The target is a type II toxin-antitoxin system mRNA interferase toxin of the RelE/StbE family, from Lactobacillaceae.

Target sequence: MKVFKTKQFDKNFQKYVRSDGDKEKFIQALLILTDGRKLPKNEYHDHQLLHQRNGVRDFHLASDLVVVYYRIIEDRIEFLDVGPHSKVFKKFRKF

Starting nanobody, numbered sequentially along the chain: QVQLVESGGGLVQAGGSLRLACIASGRYFSRLGMAWFRQAPGKEREFVAAINRNGGSTYYGESVKGRFTISRDNAKNTVYLQMNRLKPEDTAVYFCAAGPFGVHNVADSGSPFFWGQGTQVTVSS

In silico complex, binder last:
């Protein structure tokens, strides 16, 4: 599986993913997804992002810290953005 | 958390050899692919070599193929770059990098998730 990330994701990761716990939770999610497995729902609340084309999903690192990514099953994952709900969903709802 | 620390850089004569090491902290090393990149002054960062998490596959940039060898020791959380027949054009800062990638994936995407601070290699003519 190929893994990509945007420049926006890199910037916002450094800005918003600051605690060691949040970083650890992201690393675990990254490894699960790249192995082609589903994220545990009780930990990540991974779901399809409504009003987006197929493959756009989000999961939670914390109560107000969300990762948005694009997935084509058995092909690729692209991390699109990370941050607080209000900031992240403004961009993806305007689309 | 993954921290990467490079060592083994220095000054070497053209035609000589140098061995770089990168030691990883944390519990994820054996789950990650590893790569070396380099950046010369005023140039973009260039892919050098990659190795998958179990060491079964390797991939090299065209400019180093046949001269450089990447290897890893998962028991020591260490990846190595053996550099032979060095040329002045090999002068650069060498970075260790890691991510959940296959060896061809990292070369195409240019998107490792974890980076070391780099070690200077200078090849004199």
């Amino acid at each position: 599986m190929k893994v990509f990330k945007t420049k926006q994701f890199d910037k916002n990761f450094q800005k918003y993913v600051r605690s060691d716990g949040d970083k650890e939770k992201f690393i675990q999610a990254l490894l699960i997804l790249t192995d082609g497995r589903k994220l545990p729902k009780n930990e990540y609340h991974d779901h399809q992002l409504l009003h987006q084309r197929n493959g756009v999903r989000d999961f939670h690192l914390a109560s107000d810290l969300v990762v948005v990514y694009y997935r084509i099953i058995e092909d690729r994952i692209e991390f699109l953005d990370v941050g607080p709900h209000s900031k992240v969903f403004k961009k993806f709802r305007k689309f | 958390q993954v921290q990467l620390v490079e060592s083994g850089g220095g000054l070497v004569q053209a035609g000589g050899s140098l061995r770089l090491a990168c030691i990883a902290s944390g519990r994820y090393f054996s789950r990650l692919g590893m790569a070396w990149f380099r950046q010369a002054p005023g140039k973009e960062r260039e892919f050098v070599a990659a190795i998958n998490r179990n060491g079964g596959s390797t991939y090299y940039g065209e400019s180093v193929k046949g001269r450089f060898t990447i290897s890893r020791d998962n028991a020591k959380n260490t990846v190595y770059l053996q550099m032979n027949r060095l040329k002045p054009e090999d002068t650069a800062v060498y970075f260790c990098a890691a991510g959940p990638f296959g060896v061809h994936n990292v070369a195409d995407s240019g998107s490792p998730f974890f980076w070391g601070q780099g070690t200077q290699v200078t090849v004199s003519s």

All structures and binding effects here are computed, not measured, and may be mistaken.

What happens when the binder's tyrosine 28 goes to threonine and phenylalanine 113 to tyrosine? Predicted binding is greatly reduced, and no reliable pose emerges. In the starting design, Tyr28 in CDR1 touches the target's Glu24, Ile27 and Leu31, while Phe113 in CDR3 sits among its Val3, Lys5, Phe26, Leu30 and Phe79. A hydroxyl may be unwelcome in that oily pocket, though either edit could be responsible.

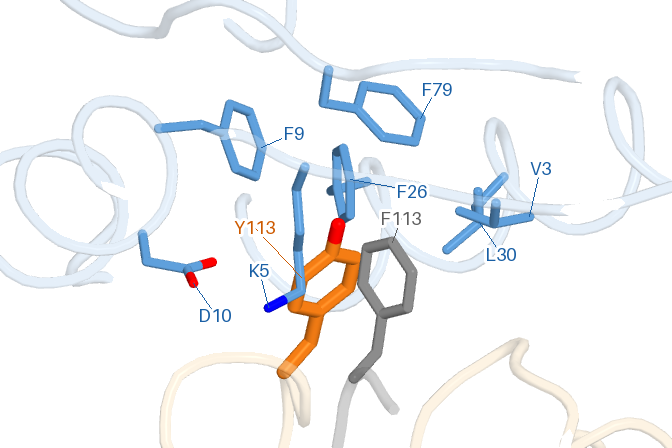
Phenylalanine 113 to tyrosine near the target's Val3, Phe26 and Leu30, with the old side chain gray, the new one orange and target residues blue. Only one of the repeated predictions is pictured each time, with dashes for its possible hydrogen bonds; the text follows the consensus of the predictions, so the two can differ.

How does proline 100 to tryptophan fare? Computed binding goes down sharply. The binder's Pro100, in CDR3, rests against the target's Leu30 and Thr34. The candidate has no dependable pose to inspect, but a large double ring probably cannot fit there.

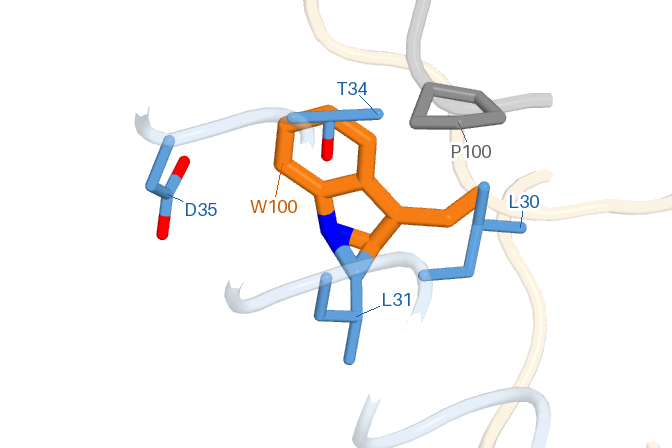
Proline 100 to tryptophan beside the target's Leu30 and Thr34.

What about serine 111 to leucine with phenylalanine 113 to leucine? The modelled interface deteriorates badly, leaving the placement uncertain. The binder's Ser111 lies against the target's Lys5, so this pair adds bulk there while removing the ring from the neighboring pocket. Their effects cannot be separated.

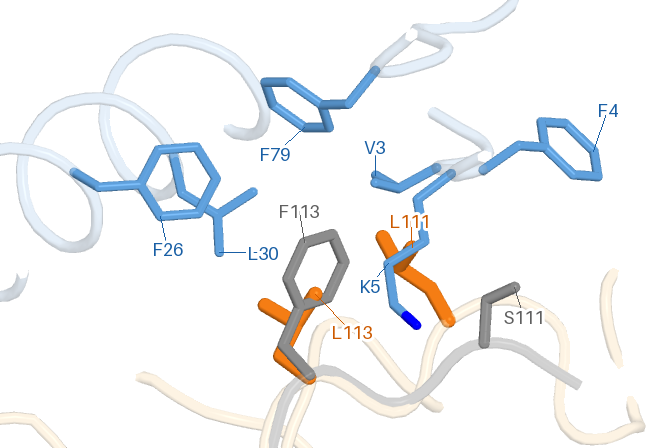
Serine 111 and phenylalanine 113, each to leucine, near the target's Lys5 and Phe26.

What does histidine 104 to glycine do in CDR3? Predicted binding is improved, making this candidate the running best. The binder's His104 has no stable contact, and glycine only grazes the target's Lys2. The pose shifts, however: the binder's Ser109 leaves the target's Phe4, while framework Val2 gains a backbone hydrogen bond to the target's Asp20 and packs against Asp20 and Lys23. A more flexible loop may allow this resettling.

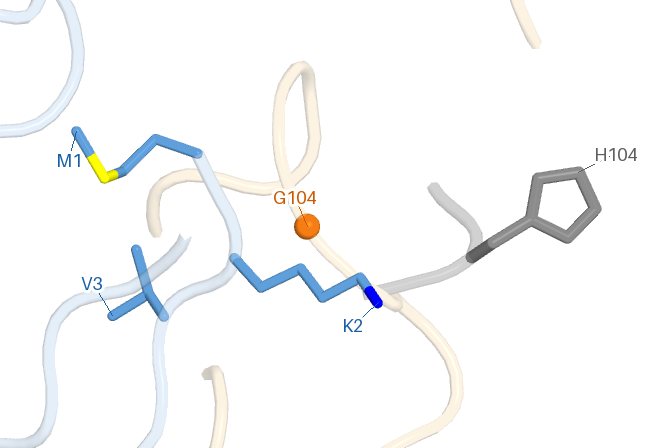
Histidine 104 to glycine near the target's Met1, Lys2 and Val3.

With Gly104 in place, what comes of glycine 110 to arginine? Predicted binding is essentially unchanged, and the edit is left behind. The CDR3 arginine keeps glycine's backbone hydrogen bond to the target's Lys5, leans on Lys7 and forms a salt bridge with Asp10. Perhaps the cost of taking water from those charges cancels the gain.

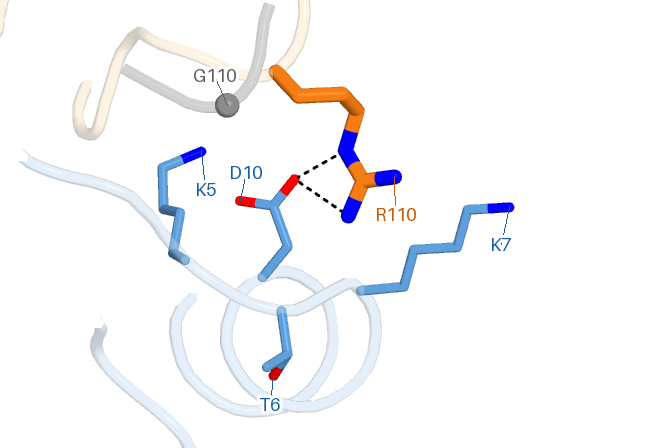
Glycine 110 to arginine beside the target's Lys5, Lys7 and Asp10.

How about glycine 110 to tyrosine with phenylalanine 113 to isoleucine? This candidate is predicted to bind far more weakly. The binder's positions 110 and 112 both lose backbone hydrogen bonds to the target's Lys5. Ile113 touches the target's Lys5, Phe13 and Phe26 but misses Val3, Phe9, Leu30 and Phe79, all reached by the ring. Poorer pocket filling and loosened backbone pairing may both contribute.

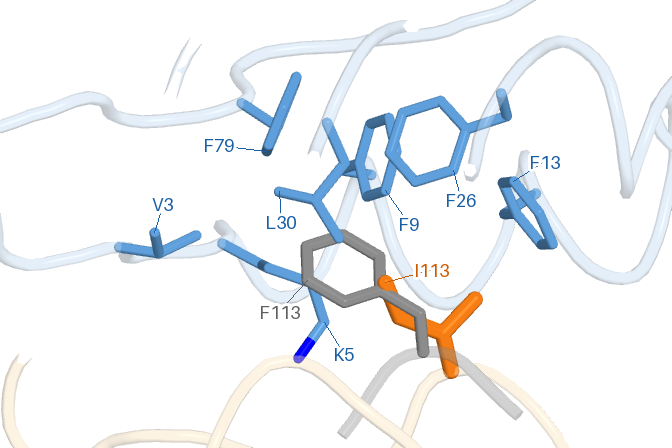
Phenylalanine 113 to isoleucine among the target's Phe9, Phe13 and Phe26.

What follows from proline 100 to leucine and phenylalanine 113 to methionine? Computed binding falls steeply, and the pose shifts. Leu100 trades the target's Val3, Leu30 and Thr34 for Lys5 and Phe26, while Met113 moves toward its Phe13, Lys23 and Ile27. New hydrogen bonds appear, but the binder's Val2 loses its hold. Hydrophobic character alone seems insufficient to preserve the fit.

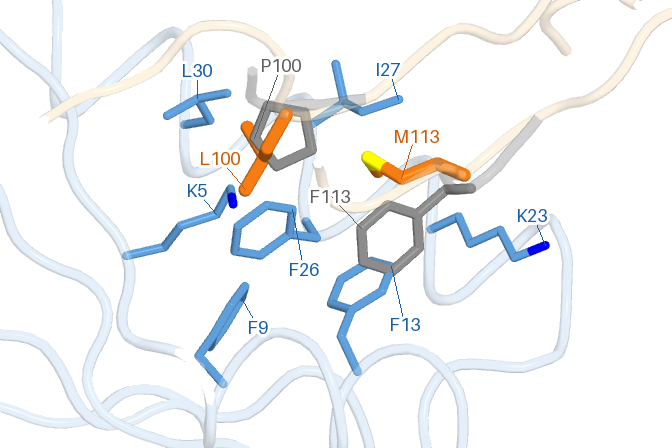
Proline 100 to leucine and phenylalanine 113 to methionine near the target's Lys5, Phe13 and Phe26.

What is the effect of arginine 53 to leucine in CDR2? Predicted binding is reduced. The binder's Arg53 forms a salt bridge with the target's Asp35, whereas leucine finds no lasting partner. This lone edit suggests that the charge pair matters.

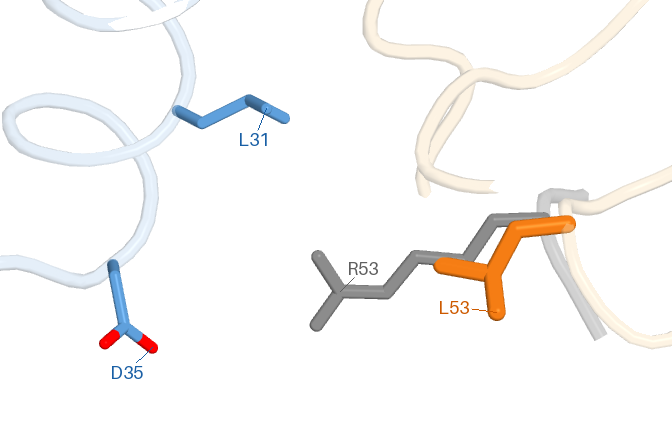
Arginine 53 to leucine near the target's Leu31 and Asp35.

How does CDR1 respond to tyrosine 28 to serine and phenylalanine 29 to leucine? The modelled interface improves, and both edits join the running best. Ser28 gives up tyrosine's contacts with the target's Gln28 and Leu31, but hydrogen-bonds to Glu24 through both backbone and side chain. Leu29 packs against the target's Ile27, where phenylalanine had no stable contact, and the binder's Arg53 now reaches the target's Leu31. The smaller pair may seat the loop better along this helix.

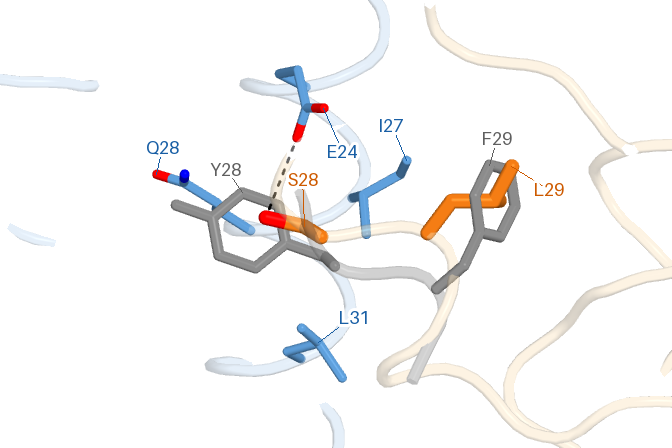
Tyrosine 28 to serine and phenylalanine 29 to leucine beside the target's Glu24 and Ile27.

What if arginine 31 goes to glycine and arginine 53 to asparagine? Predicted binding is much reduced, with no trustworthy pose. Both binder arginines lie against the target's Leu31, and Arg53 also pairs with Asp35. Losing that cover and the charge together is a plausible cause.

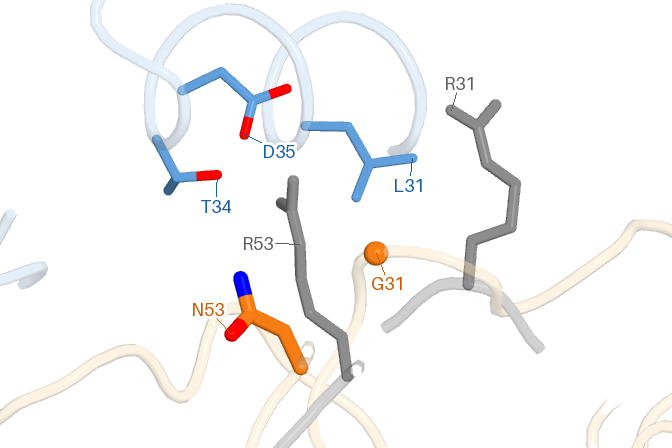
Arginine 31 to glycine and arginine 53 to asparagine near the target's Leu31 and Asp35.

And arginine 53 to lysine? Computed binding holds about level, so the running best keeps arginine. Lysine loses the packing against the target's Leu31 but retains the Asp35 salt bridge. Set beside the leucine result, this points to positive charge as the main requirement.

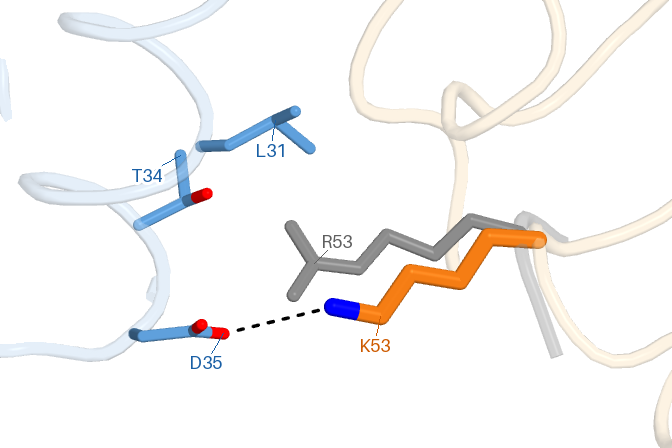
Arginine 53 to lysine near the target's Leu31, Thr34 and Asp35.

Where do leucine 29 to asparagine and proline 112 to aspartate lead? The modelled interface deteriorates severely, and the binder adopts a different pose. Asn29 loses the target's Ile27. Asp112 abandons proline's backbone hydrogen bond to the target's Lys5, landing against Gln28 and near the like-charged Glu43. Either polar replacement could be unsettling the original arrangement.

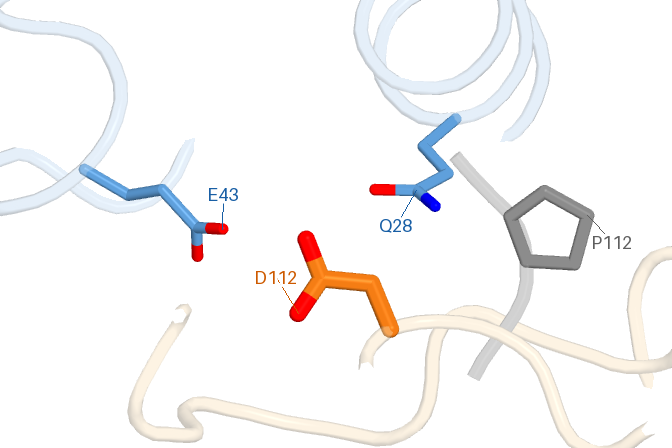
Proline 112 to aspartate near the target's Gln28 and Glu43.

What results from proline 100 to threonine with glycine 110 to glutamate? Predicted binding is about the same, and neither edit is kept. Threonine touches the target's Val3 and Leu30 just as proline does, so a compact substitute seems acceptable. Glu110 finds no steady partner, but glycine only brushes the target's Val3 in this running best, leaving little to lose.

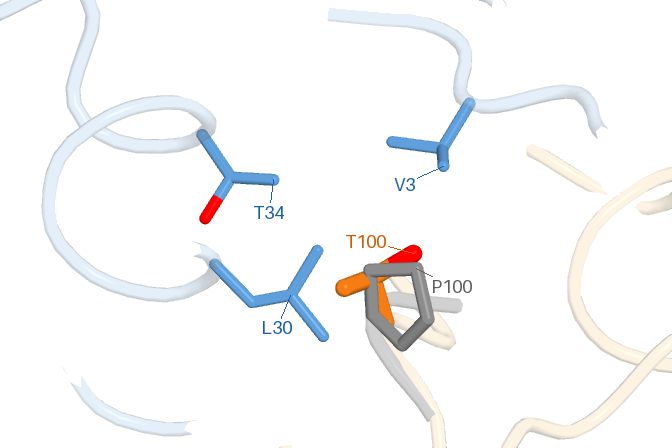
Proline 100 to threonine beside the target's Val3, Leu30 and Thr34.

What happens with serine 28 and serine 111 both going to glycine? Computed binding barely moves, and the running best stands. The binder's position 28 loses its hydrogen bonds to the target's Glu24, and position 111 its backbone bond to Lys5. The contacts do not explain why these losses are tolerated.

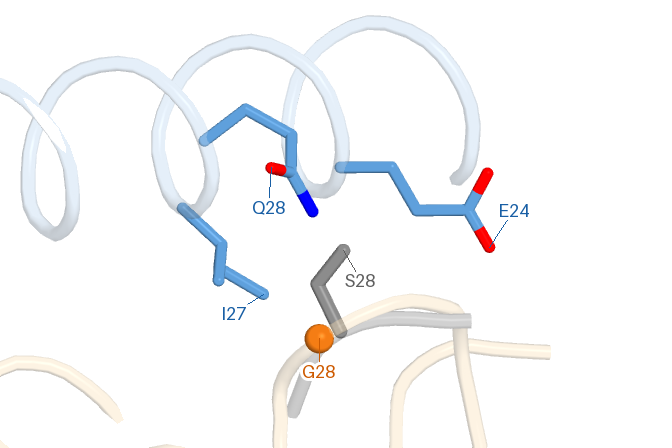
Serine 28 to glycine near the target's Glu24, Ile27 and Gln28.

How do leucine 29 to tyrosine and phenylalanine 113 to serine perform? The candidate is predicted to bind much more weakly and has no convincing pose. A small polar serine would leave the target's pocket largely empty, although the bulkier tyrosine beside its Ile27 may also contribute.

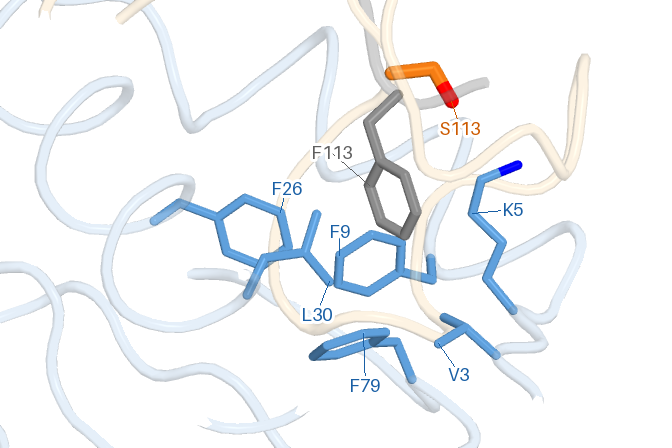
Phenylalanine 113 to serine among the target's Phe9, Phe26, Leu30 and Phe79.

What about serine 28 to threonine with serine 111 to glycine? Predicted binding is effectively unchanged, and neither edit carries forward. Thr28 reproduces serine's hydrogen bonds to the target's Glu24 and its packing against Ile27, while Gly111 just skims Lys5. Threonine's acceptance here casts more suspicion on the binder's Tyr113 in the first candidate, though the surrounding sequence differs.

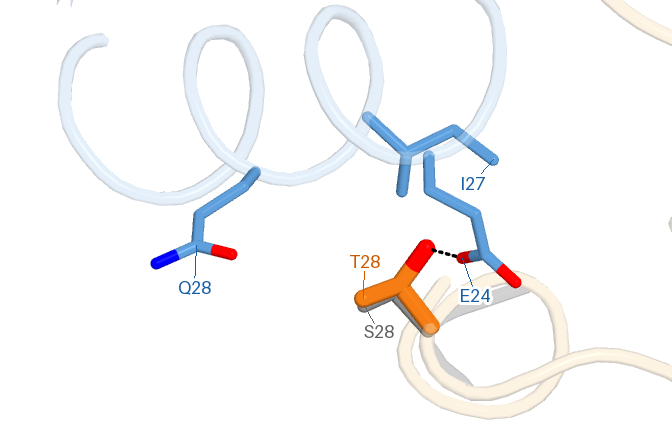
Serine 28 to threonine beside the target's Glu24, Ile27 and Gln28.

What comes of serine 28 to arginine and proline 100 to isoleucine? Computed binding goes up, and both edits enter the running best. Arg28 keeps the backbone bond to the target's Glu24, adds a salt bridge with it, hydrogen-bonds to Gln28 and stretches across Ile27 and Leu31. Ile100 retains the target's Val3 and Leu30 and adds Thr34, while the binder's Leu32 gains contact with Leu30. Fuller coverage of the helix probably helps, but neither edit can be credited alone.

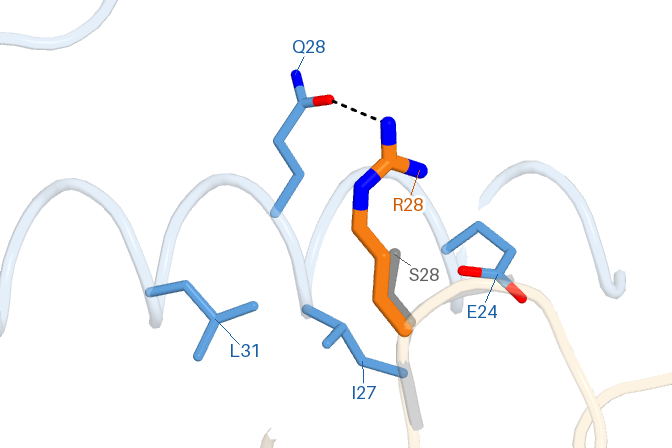
Serine 28 to arginine along the target's Glu24, Ile27, Gln28 and Leu31.

What does phenylalanine 113 to leucine do by itself? Predicted binding is sharply reduced. Leucine keeps the target's Lys5, Phe9 and Phe26 and picks up Phe13 and Gln14, but loses Val3, Leu30 and Phe79. The binder's Arg28 salt bridge and Ile100 contact with the target's Val3 also disappear. This isolated edit suggests that the ring both fills the pocket and positions the rest of the interface.

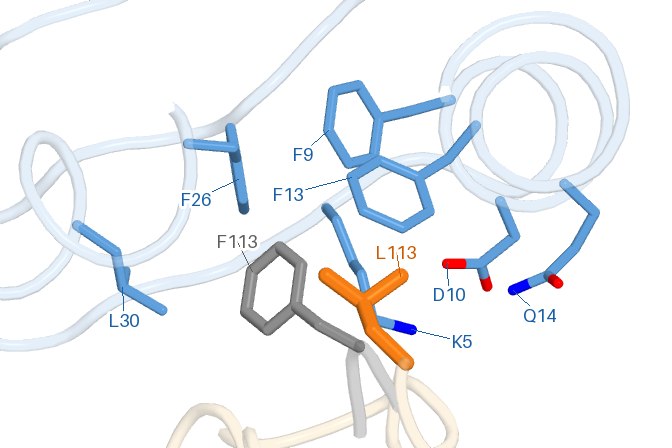
Phenylalanine 113 to leucine near the target's Phe9, Phe13 and Phe26.

The best design overall carries tyrosine 28 to arginine, phenylalanine 29 to leucine, proline 100 to isoleucine and histidine 104 to glycine. It has a confidently modelled interface and is predicted to bind far more tightly than the start.

Its sequence: QVQLVESGGGLVQAGGSLRLACIASGRRLSRLGMAWFRQAPGKEREFVAAINRNGGSTYYGESVKGRFTISRDNAKNTVYLQMNRLKPEDTAVYFCAAGIFGVGNVADSGSPFFWGQGTQVTVSS

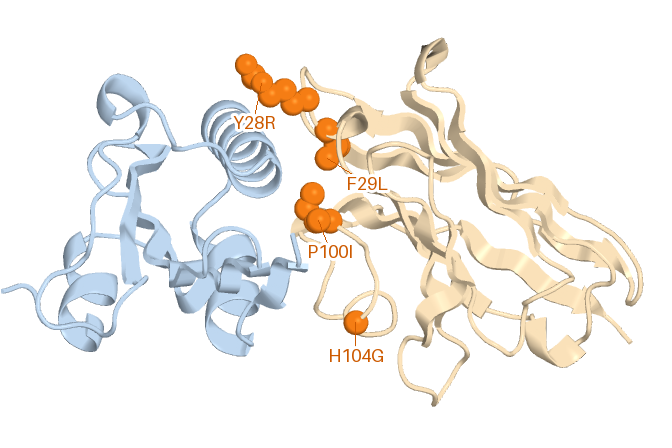
The final complex, with the target pale blue, the binder pale orange and side chains that differ from the start as orange spheres.

Above all, the predictions favor phenylalanine at binder position 113, filling the pocket lined by the target's Val3, Phe9, Phe26, Leu30 and Phe79. Beside it, the backbone of binder residues 110 to 112 hydrogen-bonds to the target's Lys5, and glycine is preferred to histidine at 104. Position 100 suits a compact or beta-branched side chain against the target's Val3 and Leu30.

Along the target's helix, the predictions favor a positive charge at binder position 53 facing Asp35 and leucine at 29 against Ile27. Position 28 is tolerant, with arginine offering both a charge for the target's Glu24 and a long chain to cover Leu31. They argue against replacing the binder's Phe113, putting tryptophan at 100, removing the charge at 53, or pairing asparagine at 29 with aspartate at 112.